Editing a nanobody against a PTS EIIB domain

The target is a PTS EIIB type-2 domain-containing protein from Bacilli: MNILTVCGMGSGSSLILKMNVDEILEAEGRDAEVEACDIGSVGAHSADLILATRDFKDPLEEYSVDKIFLGNVVDKVAIKKELDKYFEGKGN

The starting binder is a nanobody: EVQLVESGGGLVKPGGSLRLSCAASGFTFSDEPMFWFRQAPGKEREFVSAINTRGRTLYADSVKGRFTISRDNAKNSLYLQMNSLRAEDTAVYYCVTQLFLDGEYGLYWGQGTLVTVSS

Here is the predicted structure of the unmutated complex.
């Protein structure tokens, strides 16, 4: 499974989000590859799930990939909650 | 009180090396990821490197292969070894962590240490 974390160009927020997602997935024993990119590079990546801040909801609308939108890239509790919800729906 | 105190900045010639340190207190250092950010004159703060609680690292593309982040949980210290320095590495470097305080997660920043790379 390929997960893409998306941020604005040059901000580094997608790398922070990637690190938090990697930590959560590792702690839960989930096997997924996480890659960070900026909004301008999304089309160059193959992904099953995109994580981004809510600011990118409209620019990402053109992609049919599953999406999770977050308010705070450092809120590990909220990130985990959204990931757990996604994987529970997926595993059914 | 959360404190992050950077040190080790200075003037260095292109191609040189510096090692930055950050002394952390006021939180459980071993439980939290740590980051280096930098801010060049006239530019916004940008991500440099991160290290999580298990020692996994991330680097901005502009510093990969030249910079190495590390941590010493016994000393509550974060480090950045900077090799092959370039003029574009000139910036104030910040030690940063993410913490849950007062009911929310946020980023906490040190005061910064200046690195000048100049001929």

The site is mostly helical. It combines the target's hydrophobic Leu15, Ile16 and Met19, its acidic Asp22, Glu23 and Glu26, and a separate stretch from Asn72 to Val77. The binder meets the hydrophobic patch with CDR1, CDR2 and framework residues, the acidic patch with CDR2, and the separate stretch mainly with CDR3. Numbering is sequential along each chain and follows no antibody scheme.

Each step edits the reference, meaning the best design so far. All structures and outcomes here are computed predictions, and none comes from an assay.

1. Which way does binding move with T53H and Y105R? It is predicted to deteriorate. The binder's Thr53 only grazes target Glu23, while Tyr105 in CDR3 lies against target Val74, Asp75 and Val77 and makes a backbone hydrogen bond to Asn72. The variant has no reliable pose. Trading that ring for a flexible, charged chain may cost packing, but the two edits cannot be separated.

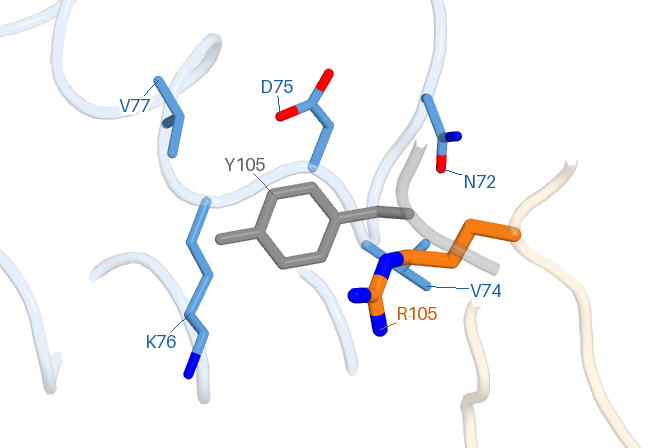
Y105R is shown with target Asn72 and Val74 to Val77, with the old side chain gray, the new one orange and the target's residues blue. These views use one predicted model apiece and draw its polar contacts as dashes; some don't hold up in repeat predictions, and the text doesn't count them.

2. Should I51M with T53N be a priority when choosing binders to make? No, predicted binding falls. In the reference, these CDR2 residues make only marginal contact, Ile51 with target Met19 and Thr53 with target Glu23. The variant cannot be placed with confidence, and such light contacts do not explain the decline.

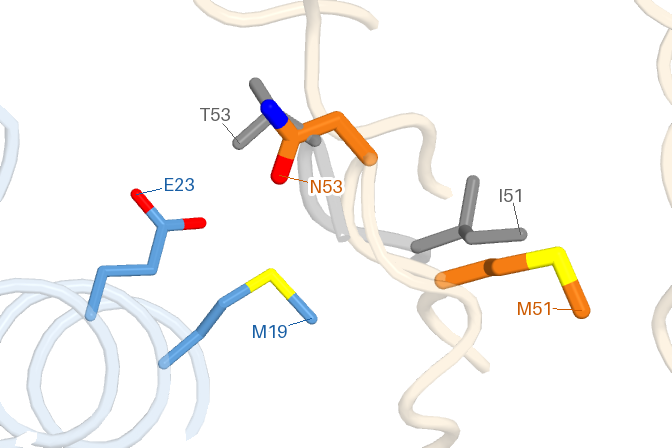
I51M and T53N are shown beside target Met19 and Glu23.

3. Are A50V and I51R together enhancing, neutral or detrimental for affinity? They are predicted to be detrimental. The binder's small Ala50 rests against target Met19, which Ile51 just brushes. No dependable pose emerges afterward. Valine may crowd the methionine, or arginine may disturb a position that usually faces into the nanobody fold.

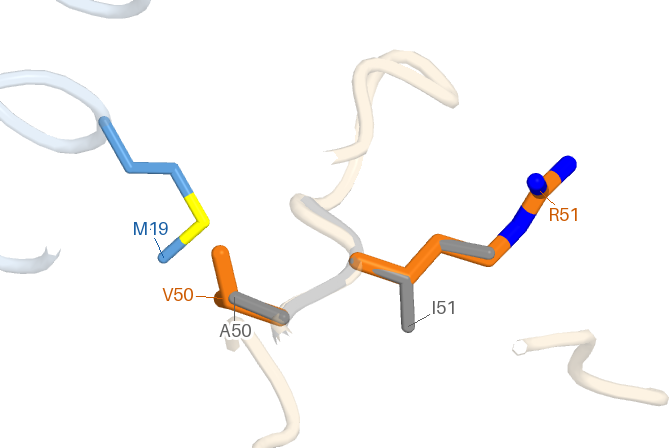
A50V and I51R are shown near target Met19, with the variant laid onto the earlier design's pose.

4. Does Q98T improve binding, or is it a liability? It is a predicted liability, so the starting design remains the reference. Gln98 in CDR3 hydrogen-bonds to target Asn20 and lies against Val74. The variant's placement is uncertain, but threonine, although polar, is probably too short to reproduce what the glutamine amide does.

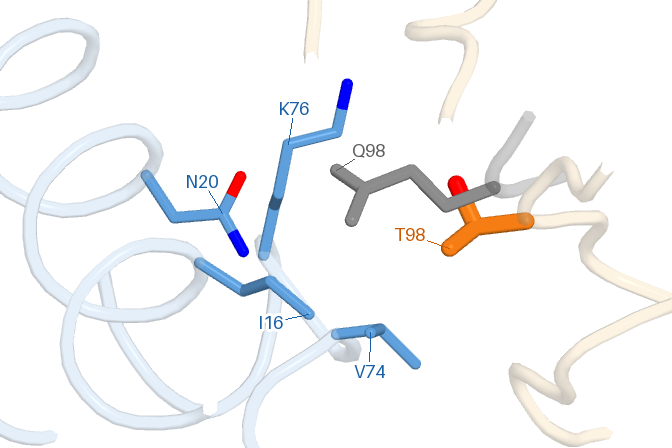
Q98T is shown with target Ile16, Asn20, Val74 and Lys76.

5. Would F35L with R54Y make a stronger or a weaker candidate? A far stronger one, by prediction, and it becomes the reference. In CDR1, Leu35 keeps the phenylalanine's contact with target Met19 but gives up Ile16. In CDR2, Arg54 rests only on target Glu26, whereas Tyr54 spreads across Glu23, Glu26 and Ala27. The binder's Asn52 trades its Met19 contact for a hydrogen bond to Glu26, and its Leu58 gains target Leu15. Broader coverage of the helix plausibly helps, though this step alone cannot divide the credit.

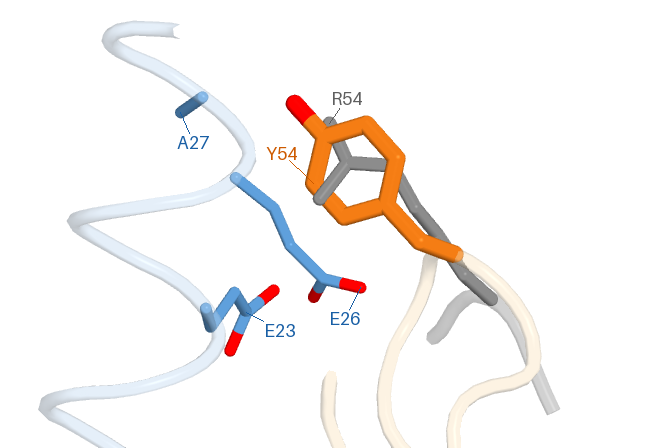
R54Y is shown with target Glu23, Glu26 and Ala27.

6. In which direction does L35F alone shift binding? Predicted binding deteriorates sharply, and Leu35 stays. Phenylalanine regains target Ile16, and the binder's Asn52 returns to Met19. However, Asn52 loses its hydrogen bond to target Glu26, Thr53 loses one to Glu23, and Tyr54 leaves Ala27. In this background, the larger side chain seems to seat CDR2 less well.

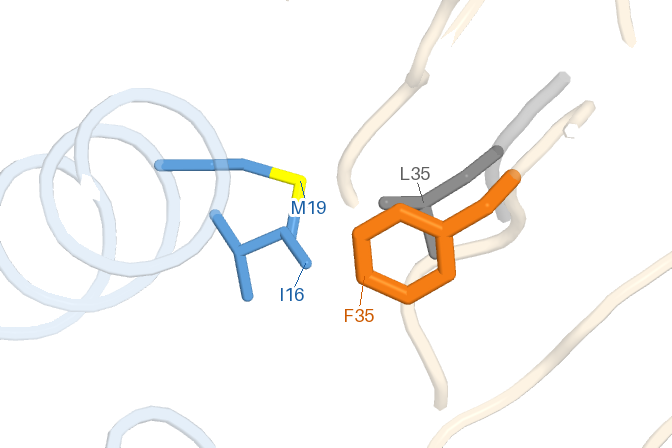
L35F is shown beside target Ile16 and Met19.

7. Does Y54T deserve priority? No, computed binding falls. The binder's Thr54 offers a hydrogen bond to target Glu26 in place of the ring's packing across Glu23, Glu26 and Ala27. The neighboring bonds from Asn52 to Glu26 and from Thr53 to Glu23 also disappear. A broad aromatic face appears to be worth more here than a small polar group.

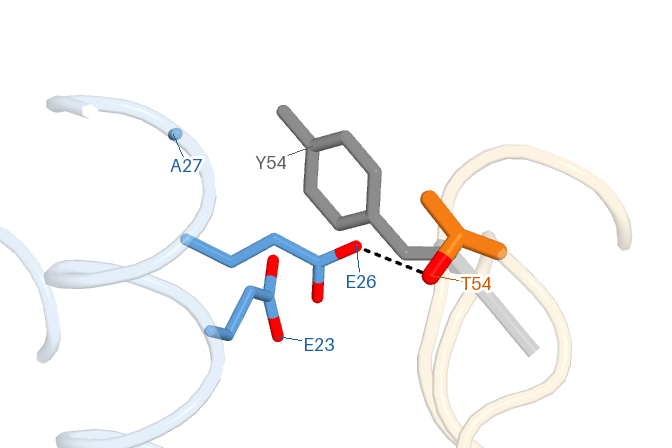
Y54T is shown with target Glu23, Glu26 and Ala27.

8. How should the effect of L58E and L107F on affinity be classified? As strongly detrimental in the prediction. Leu58 in CDR2 covers target Leu15, Lys18 and Met19, while Glu58 forms a salt bridge with Lys18 but sits near the like-charged Asp22. Phe107 in CDR3 keeps target Val74 and adds Ile16. Elsewhere, the binder's Leu35 leaves Met19 and its Asn52 loses the bond to Glu26. Lost packing and charge repulsion may outweigh the new contacts.

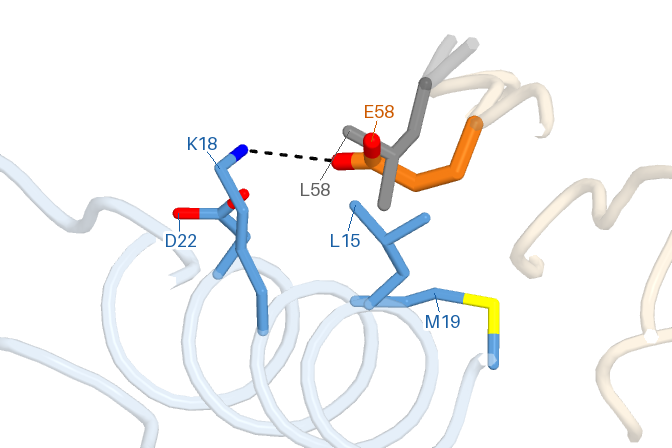
L58E is shown among target Leu15, Lys18, Met19 and Asp22.

9. Do D31E, L58V and Y105L help binding, or are they a liability? They are a serious predicted liability, leaving no trustworthy pose. Asp31 in CDR1 hardly reaches target Lys76, but the binder's Leu58 and Tyr105 cover the patches around target Met19 and Val74, respectively. Shrinking both could loosen two parts of the interface at once.

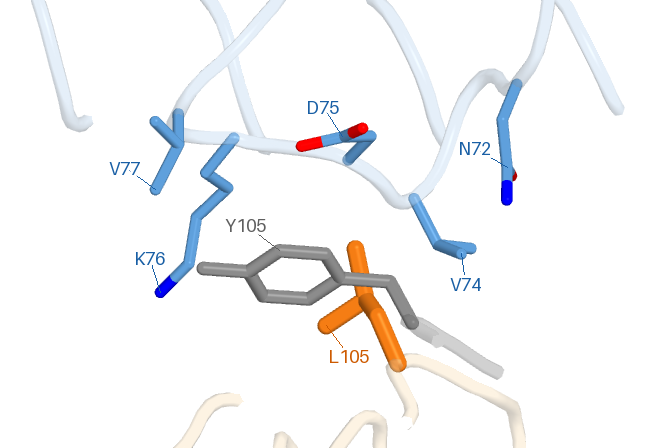
Y105L is shown with target Asn72 and Val74 to Val77.

10. Is a variant with P33I, L35F and Y105W a stronger or a weaker candidate? It is predicted to be stronger, and all three edits enter the reference. In CDR1, Ile33 extends the proline's contact with target Met19 to Asn20 and Glu23, while Phe35 reaches Ile16 again. Trp105 keeps the tyrosine's contacts, adding packing on target Lys76 and a hydrogen bond to Asp75. The binder's Thr53 also gains packing and a backbone hydrogen bond with Glu23. Given step 6, the other edits may either accommodate Phe35 or outweigh its cost.

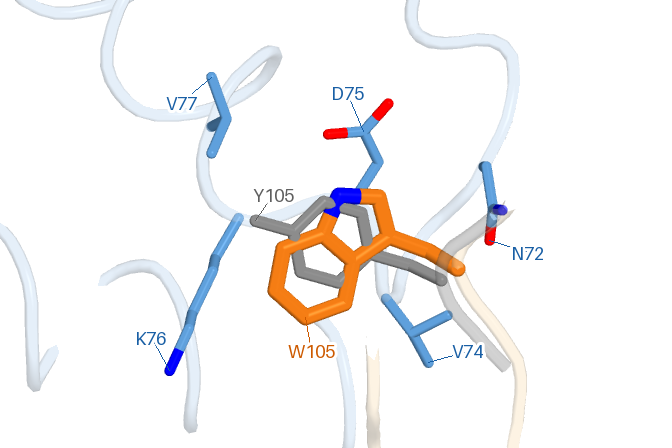
Y105W is shown with target Asn72 and Val74 to Val77.

11. What happens to binding with T53Y and G106I? It is expected to deteriorate. The binder's Tyr53 still lies against target Glu23 but loses both of threonine's hydrogen bonds to it, and Phe35 slips off target Met19. Ile106 in CDR3, like glycine, only skims target Val74. The lost bonds are a plausible cause, although neither edit is tested alone.

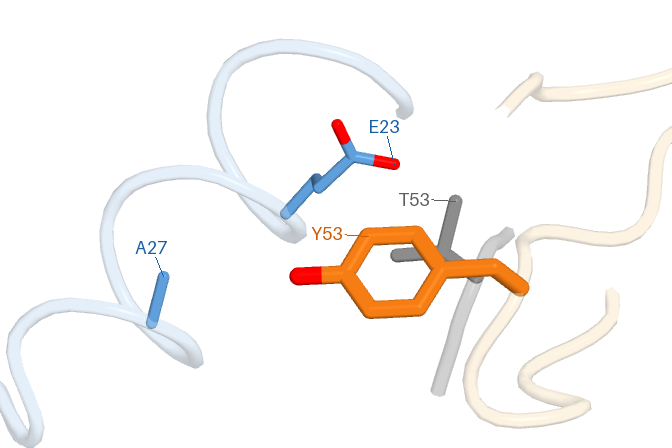
T53Y is shown beside target Glu23 and Ala27.

12. Should T53H, R56K and Q98I be prioritized? No, predicted binding falls steeply. In the reference, Thr53 hydrogen-bonds to target Glu23 and Gln98 to target Asn20, while Arg56 in CDR2 lies against target Asp22 and forms a salt bridge with Glu26. The variant's pose is unresolved. Lysine keeps the charge, but histidine changes the bonding geometry and isoleucine has no polar group, so several interactions may suffer.

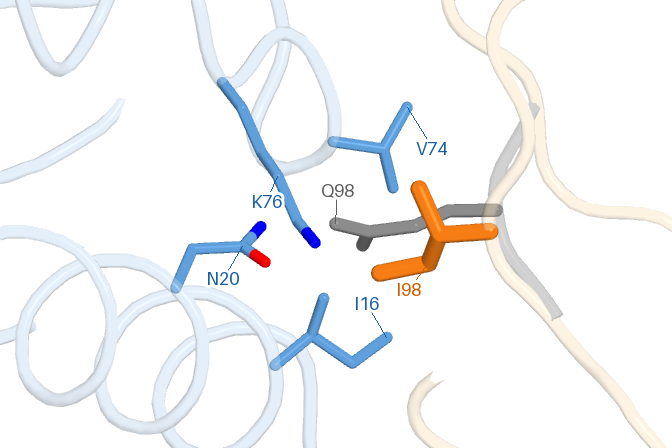
Q98I is shown with target Ile16, Asn20, Val74 and Lys76.

13. Is F35G with Y54D enhancing, neutral or detrimental? The pair is highly detrimental to computed affinity, and no convincing complex forms. Glycine removes the binder side chain that covers target Ile16 and Met19. Aspartate replaces the ring lying over target Glu23 and Glu26 with another negative charge. A cavity and repulsion are both reasonable suspects.

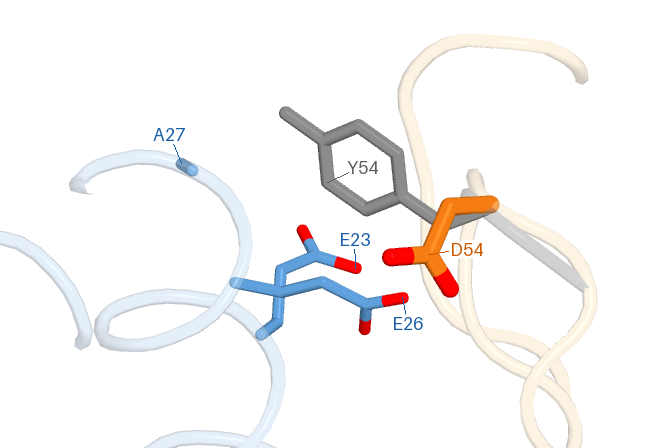
Y54D is shown near target Glu23, Glu26 and Ala27, with the variant laid onto the earlier design's pose.

14. Is L58W an improvement or a liability? It is a major liability for predicted binding. The binder's Leu58 fits against target Leu15, Lys18 and Met19, whereas the tryptophan variant finds no reliable placement. Hydrophobic character alone seems insufficient, probably because the rigid double ring is too bulky for this spot.

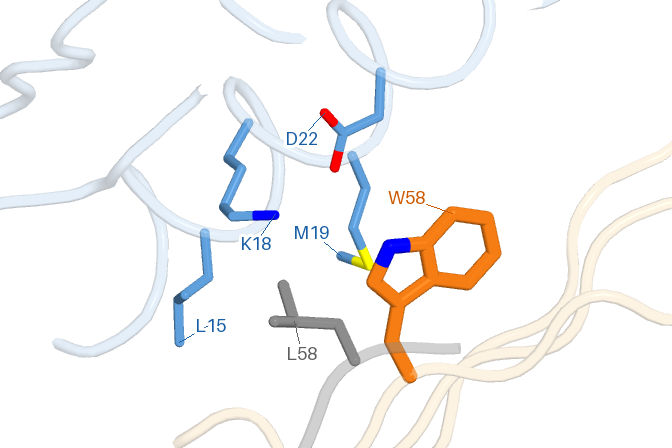
L58W is shown among target Leu15, Lys18, Met19 and Asp22.

15. Would T53A and L107Y strengthen or weaken the candidate? They are predicted to weaken it greatly. Alanine lacks the hydroxyl that the binder's Thr53 offers target Glu23, and tyrosine puts a larger, more polar group where Leu107 meets target Val74. Either could matter, and there is no dependable pose to distinguish them.

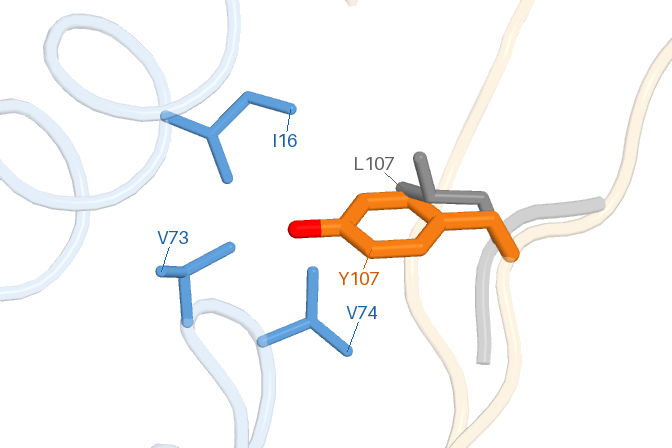
L107Y is shown near target Ile16, Val73 and Val74, with the variant laid onto the earlier design's pose.

16. Which way does G106L move binding? Predicted binding improves, and Leu106 joins the reference. Like glycine, it only grazes target Val74, so direct contact does not explain the gain. The one added interaction is elsewhere, a hydrogen bond from the binder's Asn52 to target Glu23. Replacing a flexible glycine might steady CDR3, but Ile106 brings no net gain alongside T53Y in step 11, so this remains a guess.

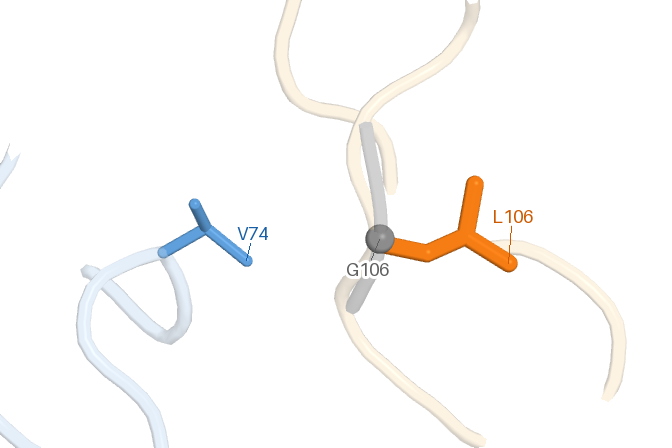
G106L is shown beside target Val74.

17. Is W105H with L107W worth prioritizing? No, computed binding drops heavily, and the variant cannot be positioned reliably. Histidine offers much less surface than the binder's Trp105 spreads over target Val74 to Val77. Tryptophan at 107 adds bulk where leucine already meets Val74. Lost coverage, crowding or both may be responsible.

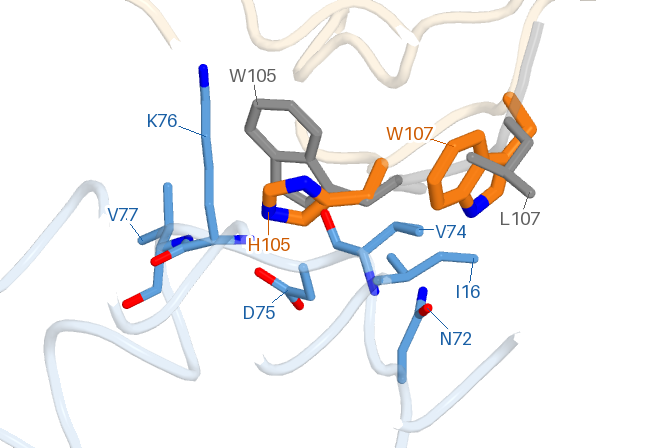
W105H and L107W are shown near target Ile16, Asn72 and Val74 to Val77, with the variant laid onto the earlier design's pose.

18. Are L58A, W105Y and L106G enhancing, neutral or detrimental together? They are severely detrimental to predicted affinity. The binder's Ala58 keeps target Met19 but loses Leu15 and Lys18. Tyr105 retains the packing and the backbone bond to target Asn72, but not the hydrogen bond to Asp75, and Gly106 remains marginal at Val74. The binder's Phe35 also leaves Met19, and its Asn52 loses the bonds to Glu23 and Glu26. Undoing step 16 probably contributes, alongside these losses.

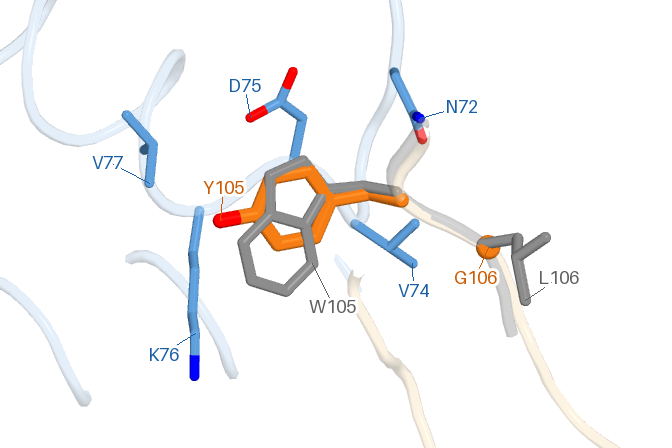
W105Y and L106G are shown with target Asn72 and Val74 to Val77.

The best design overall is the reference from step 16, which is predicted to bind far better than the start. It differs by P33I, R54Y, Y105W and G106L: EVQLVESGGGLVKPGGSLRLSCAASGFTFSDEIMFWFRQAPGKEREFVSAINTYGRTLYADSVKGRFTISRDNAKNSLYLQMNSLRAEDTAVYYCVTQLFLDGEWLLYWGQGTLVTVSS

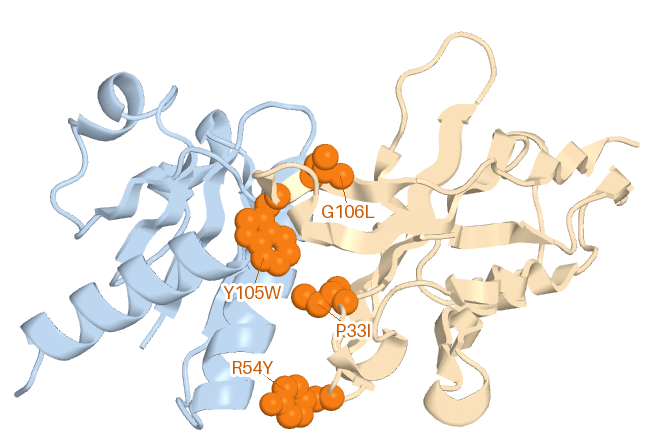
The whole final complex is shown with the target pale blue, the binder pale orange and the side chains that differ from the start as orange spheres.

What does this target want from a binder? The predictions favor well-fitted hydrophobic cover for its Leu15, Ile16 and Met19, supplied by the binder's Ile33, Phe35, Phe37, Phe47, Ala50 and Leu58. Every variant that replaces Leu58 fares much worse. Position 35 needs judging in context, since leucine wins the direct comparison but phenylalanine appears in the best design.

Along the target's acidic patch, the predictions favor compact hydrogen-bond donors at binder positions 52 and 53 and an aromatic ring at 54, with Arg56 supplying a salt bridge. In CDR3, they favor Gln98 reaching target Asn20, a large aromatic at 105, and leucines at 106 and 107. Nearby, the binder's Glu32 pairs with target Lys76.

The predictions argue against a shorter side chain at 98, loss of the ring at 54 and great bulk at 58. With less certainty, because the edits come in combinations, they also discourage acidic residues facing the target's carboxylates, replacing Thr53, shrinking 58 or 105, and putting aromatics at 107.